Designing a minibinder against Imm1

The target was the immunity protein Imm1 from Saccharopolyspora.

Target sequence: MEIVEPPVESIRYPEMRAEVIDAVRSLSDLDYQRRVWIRHEYPQDGFYDDLTTNVNILFDDTCVLPEPEQRVGVVLHFSEVEAIKALGEVLDPLIGELGDASDGQYLEHPQWPEVVTRAQRAYQILSRHENR

Starting binder sequence: SREELLELIEERIEEAIEEYLEVLDEHRRKRGEEVKRGELDEEEDERYERRRQELWNFIEFLDEQRDRVLE

Co-folded model of the target and the binder:
Amino acid sequence: MEIVEPPVESIRYPEMRAEVIDAVRSLSDLDYQRRVWIRHEYPQDGFYDDLTTNVNILFDDTCVLPEPEQRVGVVLHFSEVEAIKALGEVLDPLIGELGDASDGQYLEHPQWPEVVTRAQRAYQILSRHENR
Amino acid sequence: SREELLELIEERIEEAIEEYLEVLDEHRRKRGEEVKRGELDEEEDERYERRRQELWNFIEFLDEQRDRVLE
């Protein structure tokens, strides 16, 4: 039997992976979102964060969503794909529904707690490897 | 030589990653300042977003070139 296994998945761009992890962490913490995204309570000068920043990192810059399997070996480990995909399955339709709505409108949506829950799971799994 | 080409590609990748991170950081800094003064500039925001996407696309292109050289 000569089934070729996928290449060993090392992270090609650990700095970009750090940005993915930070974006998932931001989505995983509702109290943080209320403080920072909504009330602009920034921890220091030069800090900024909001929903759009994190969506753009995940969907547009690194493109770990909607097809995280395409980023294995680049910024994700294979073992992380399912959790990231599960997050995208709730987040992507919500973006389609709400579009340009304010961050507050996203946080009020009935599905937002599920987005947070899936982001918490994804963050937990991503944290096992850190930037490696 | 093949080795010199690989070094050039990897150097360009490193430079592009560094630029991406600098653009992201600058974008965040300017957005934070705009929030403080209540004067959001959405057109500038879109330009930063496009620049980051361009840089990521360029990084992926260079990565493909590196893989071709390594074949």

All structures and binding effects here are model predictions, and experiments might show something different.

The first mutant, R52Y in the binder's second helix, scored below the starting design, which remained the parent. R52 had rested against the target's D61 and formed a salt bridge with it, whereas the tyrosine only grazed that residue. The lost charge pairing may have mattered, or a rigid aromatic ring may simply have been a poor fit beside the aspartate.

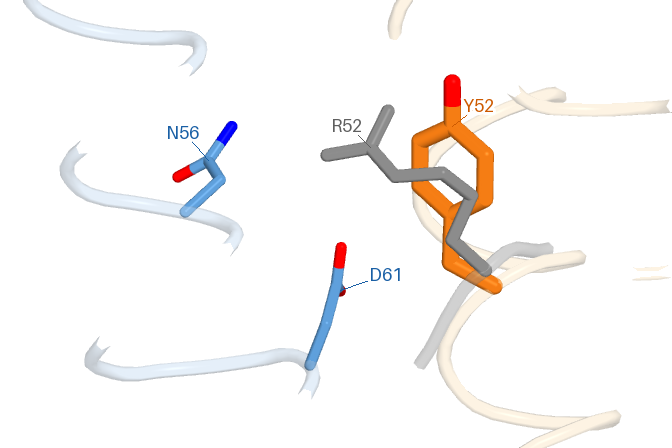
R52Y, with the old side chain in gray, the new one in orange, and target residues N56 and D61 in blue. These views use one predicted model apiece and draw its polar contacts as dashes; only those that persist from model to model count as bonds in the text.

With E60F, further along the second helix, the modelled interface improved. The glutamate had formed a salt bridge with the target's R71, and the phenylalanine instead lay against both T62 and R71. Exposed salt bridges often contribute little because water competes for the charges, so covering this surface with a nonpolar ring was plausibly the better trade. This mutant became the parent.

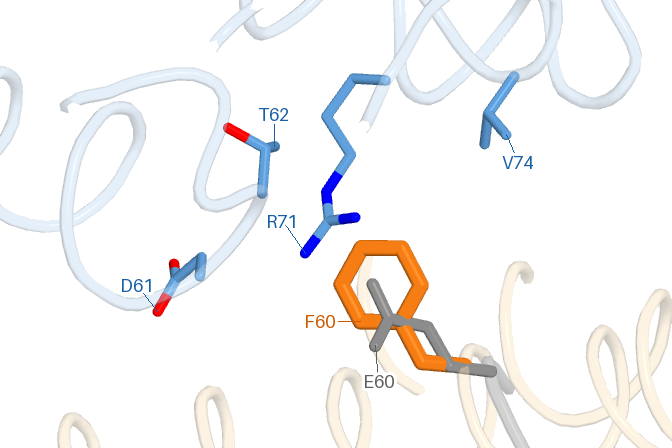
E60F beside target residues D61, T62, R71 and V74.

W56Y, one turn back on the same helix, was computed to be unfavorable and was dropped. The tryptophan had sat against the target's M16, D61 and T62. Tyrosine kept those neighbors, reached C63, and hydrogen bonded to R71 and the backbone of T62, while the binder's L24 lost contact with the target's I57. The new bonds apparently could not replace the broad surface of the indole ring.

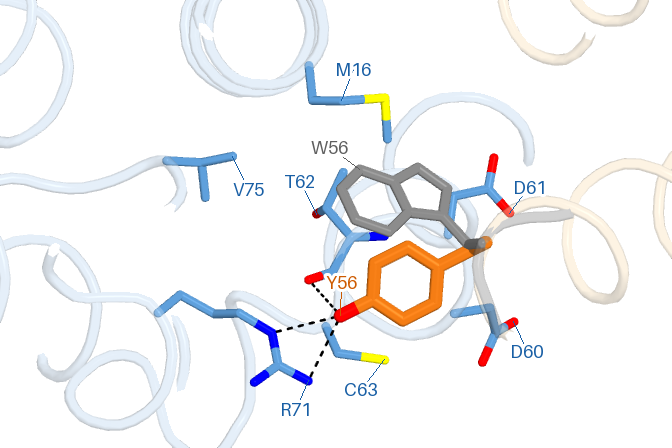
W56Y among target residues including M16, D61, T62, C63 and R71.

Q53R, also in the second helix, left predicted affinity about level, so the parent stayed. Arginine leaned on the target's D60 as glutamine had, without forming the salt bridge that their opposite charges might suggest. Contacts shifted elsewhere, including a new one between the binder's V35 and the target's Y42, to no net benefit.

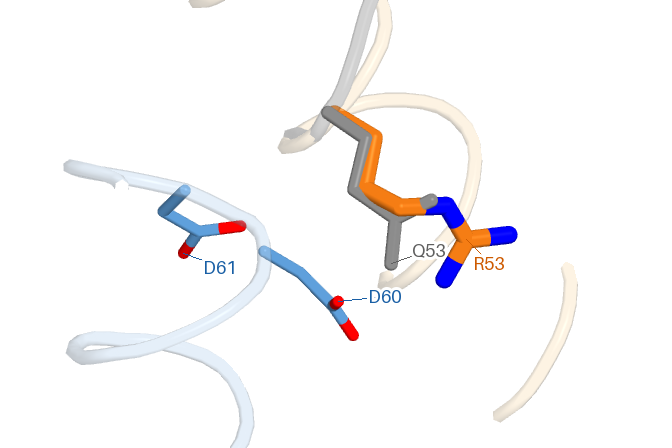
Q53R next to target residues D60 and D61.

In the first helix, I13V was computed to be neutral and was not kept. Both side chains made contact with the target's Y13. Valine is a branched hydrophobic residue one carbon smaller than isoleucine, and that carbon seemed dispensable here.

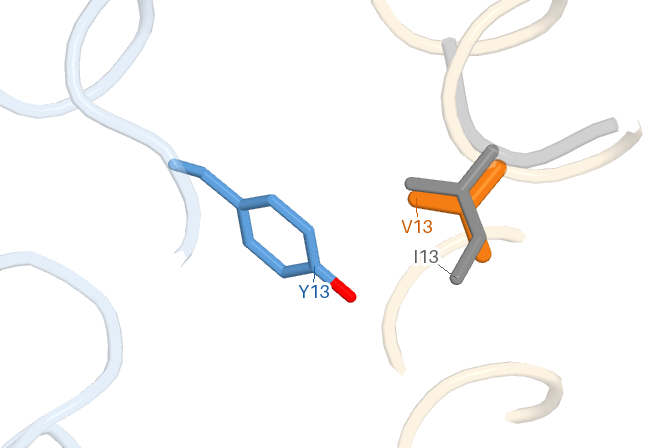
I13V alongside the target's Y13.

Q53E scored about the same as the parent, which kept its glutamine. The change replaced a neutral contact with the target's D60 by a negative charge close to that aspartate, yet the expected repulsion carried no evident cost. With neutral, positive and negative side chains faring alike, binder position 53 appeared largely indifferent to charge.

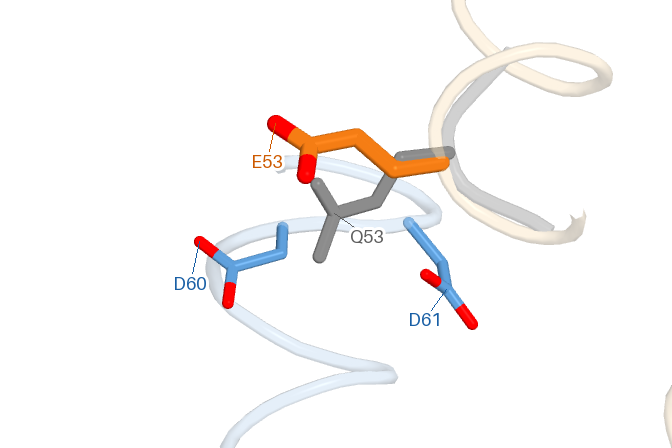
Q53E with target residues D60 and D61.

Predicted affinity fell with L21F, in the first helix, and the leucine was retained. It had touched the target's E15 and E19, and phenylalanine extended that reach to M16. However, the binder's I17 lost its own contact with M16, and its L24 came away from the target's I57. Although the binder's I59 gained a contact with the target's Y13, the larger ring may have disturbed the fit of its neighbors along the helix.

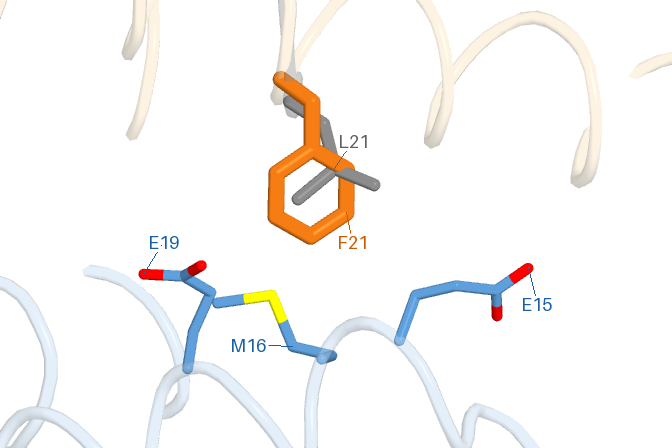
L21F facing target residues E15, M16 and E19.

The double mutant Y20K/R31M, with both changes in the first helix, scored far below the parent and was discarded. Y20 had nestled against the target's M16 and D61 and hydrogen bonded to D61. Lysine stayed against D61 and bonded to its backbone, but no longer reached M16. At position 31, methionine preserved the arginine's contact with the target's Y48.

Elsewhere, the binder's L24 parted from the target's E19, and its K36 lost a salt bridge to the target's D45. Removing a tyrosine that served both a nonpolar and an acidic neighbor is a plausible cause of the large drop, but the two changes were not tested separately.

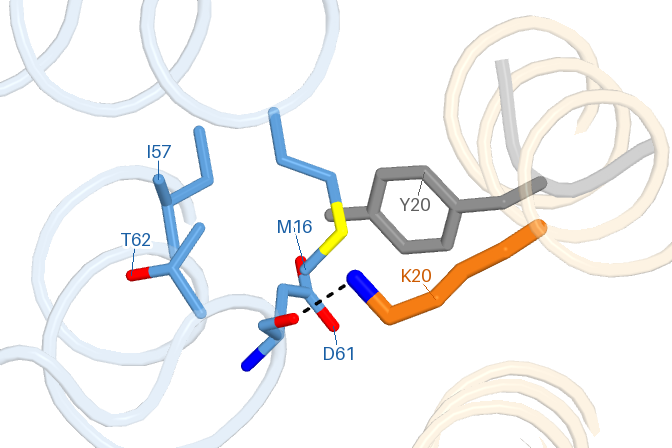
Y20K amid target residues M16, I57, D61 and T62.

G32I/R52K made one change in each helix, and the modelled interface deteriorated sharply. G32 had only skimmed the target's Y42, F47 and Y48, while isoleucine pressed against G46, F47 and Y48 in that loop. Lysine at 52 kept the positive charge but lost the salt bridge to the target's D61 and scarcely reached it. The binder's E49 also ended up near the like charge of D61, and its K36 lost the bridge to the target's D45. Crowding at the loop and poorer charge pairing could both have contributed, and neither change was kept.

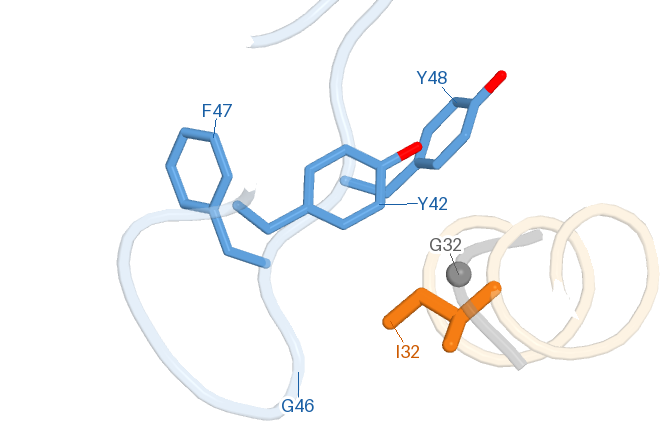
G32I beside target residues Y42, G46, F47 and Y48.

The predicted effect of R29L, in the first helix, was negligible, and the parent stood. Leucine met the target's G46 as arginine had, which suggests that this contact did not depend on charge. A new salt bridge between the binder's R31 and the target's D50 brought no overall gain.

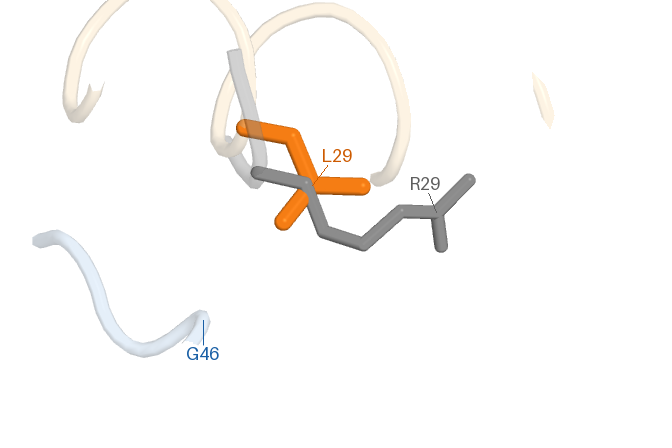
R29L near the target's G46.

Predicted affinity rose with E49R/F60M, a pair of changes in the second helix. E49 had hydrogen bonded to the target's N56, whereas arginine made only glancing contact with T52 and N56. At position 60, the phenylalanine's contacts with the target's T62 and R71 gave way to methionine contacts with Y13 and V74. The binder's R52 fitted less closely against the target's D61 but kept its salt bridge.

The flexible methionine may have found a more suitable nonpolar patch, and reversing the charge at 49 may have suited this acidic face of the target even without a direct bond. Neither change can take the credit alone. Both were carried forward in the new parent.

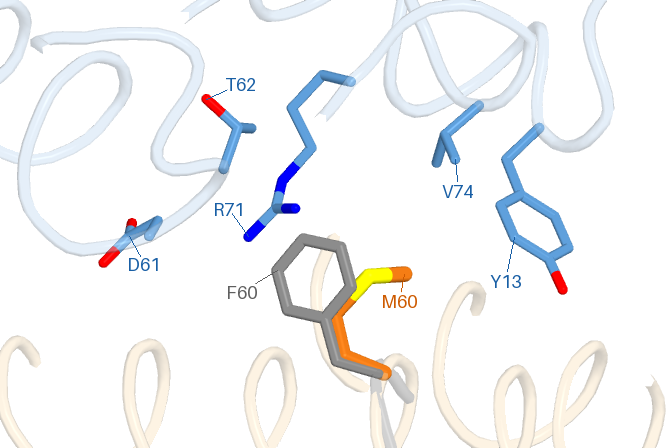
F60M with target residues Y13, D61, T62, R71 and V74.

R52A scored level with this new parent and was not adopted. Alanine gave up the salt bridge to the target's D61 and hardly touched it, so that bridge appeared dispensable, at least with arginine now at binder position 49. The earlier setback with tyrosine may therefore have reflected its bulk or the different parent, and cannot be blamed on lost charge alone.

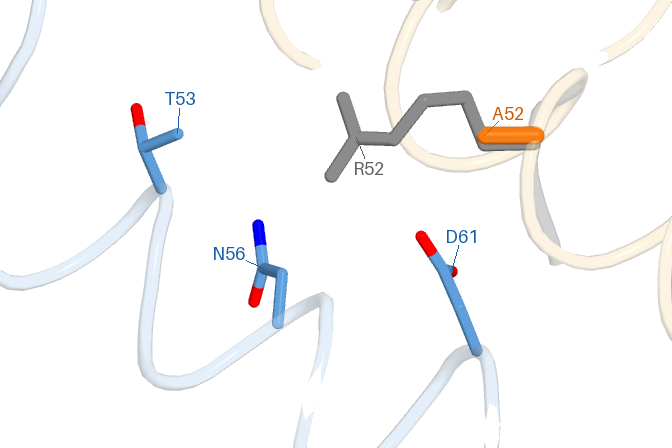
R52A near target residues T53, N56 and D61.

With G32A, in the first helix, the modelled interface neither improved nor deteriorated, and glycine stayed. In place of the glycine's faint contacts with the target's Y42, F47 and Y48, alanine settled against G46. There seemed to be room for a methyl group beside this loop, but no reward for adding one.

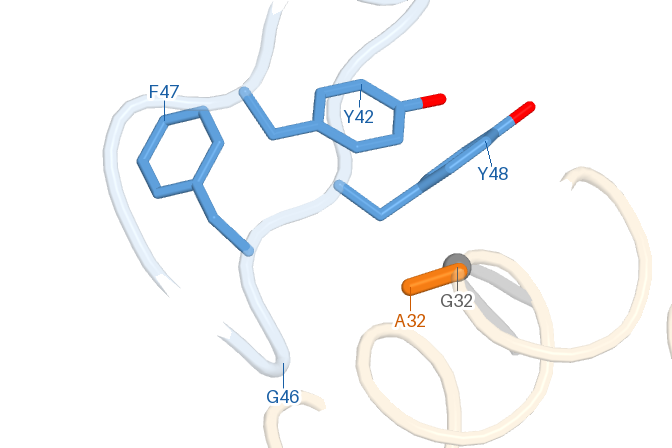
G32A next to target residues Y42, G46, F47 and Y48.

D67S, near the end of the second helix, had no appreciable predicted effect and was not retained. The aspartate had formed a salt bridge with the target's R12, while serine made no lasting contact with the target. The binder's D63 also paired with R12, which may have made another acidic partner redundant.

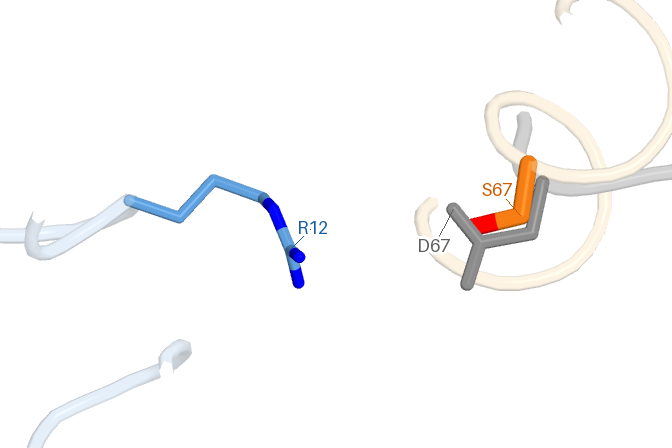
D67S and the target's R12.

Predicted affinity held steady with K36R, at the far end of the first helix, leaving the parent in place. The lysine's salt bridge to the target's D45 disappeared, and arginine found no stable partner. That bridge may have been worth little, or its loss may have been offset as the binder's L24 and R52 regained close contact with the target's I57 and D61, respectively.

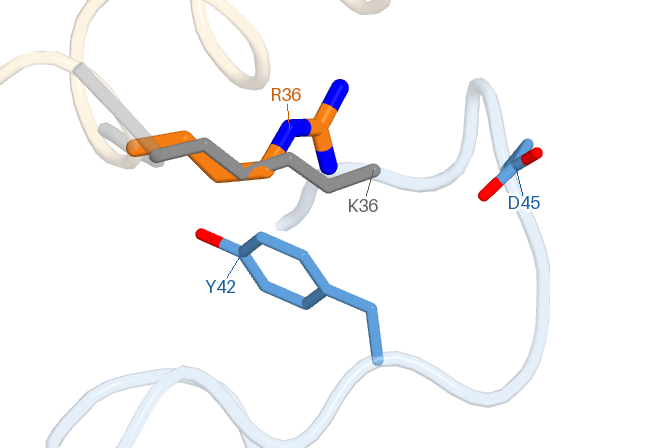
K36R with target residues Y42 and D45.

R31A/M60F, with one change in each helix, was computed to be strongly unfavorable and was set aside. Alanine still touched the target's Y48, though it offers much less surface than arginine. Phenylalanine gave up the methionine's contacts with the target's Y13 and V74 and lay against R71 alone, without the T62 contact it had made earlier. Either change could have been costly, and since phenylalanine had once been an improvement over glutamate, the contacts do not fully explain the size of the drop.

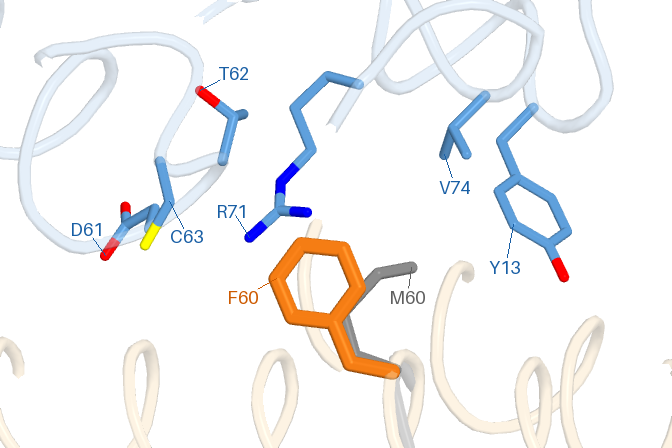
M60F among target residues including Y13, T62, R71 and V74.

The best design overall was the one produced by E49R/F60M, which differed from the starting sequence by E49R/E60M. It scored far above the start, and its interface was predicted with confidence.

Final binder sequence: SREELLELIEERIEEAIEEYLEVLDEHRRKRGEEVKRGELDEEEDERYRRRRQELWNFIMFLDEQRDRVLE

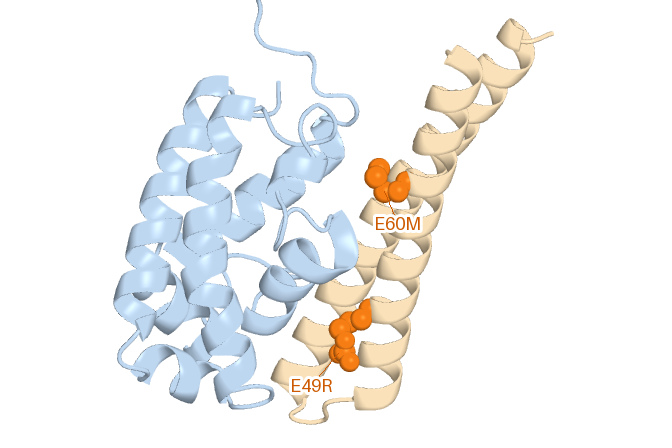
The whole final complex, with the target in pale blue, the binder in pale orange, and the side chains changed by E49R/E60M as orange spheres.

Taken together, the predictions favored a binder whose two helices covered the target's Y13, M16, T62 and V74 with nonpolar side chains while offering hydrogen bonds to its D61. The binder's Y20 and W56 did both jobs, each touching M16 and bonding to D61, and tryptophan was preferred to tyrosine at 56. Binder position 60 favored a hydrophobic residue over glutamate, with the best result coming from methionine together with arginine at 49. Along the first helix, the aliphatic I13, I17, L21 and L24 lined the target's surface from Y13 to E19. On the flanks, the binder's R28, R31 and V35 met the target's Y48, and its D63 engaged the target's R12 and Y13, though none of these binder residues was changed on its own.

The predictions argued against aromatic rings at binder positions 21 and 52, and strongly against the pairs Y20K/R31M, G32I/R52K and R31A/M60F. The cautious choices were therefore tyrosine at 20, arginine at 31 and a small residue at 32. Positions 13, 29 and 53 tolerated the changes tried, and the salt bridges from 36, 52 and 67 could each be given up at little predicted cost, suggesting that well-fitted nonpolar contact mattered more to this target than any one of those charge pairs.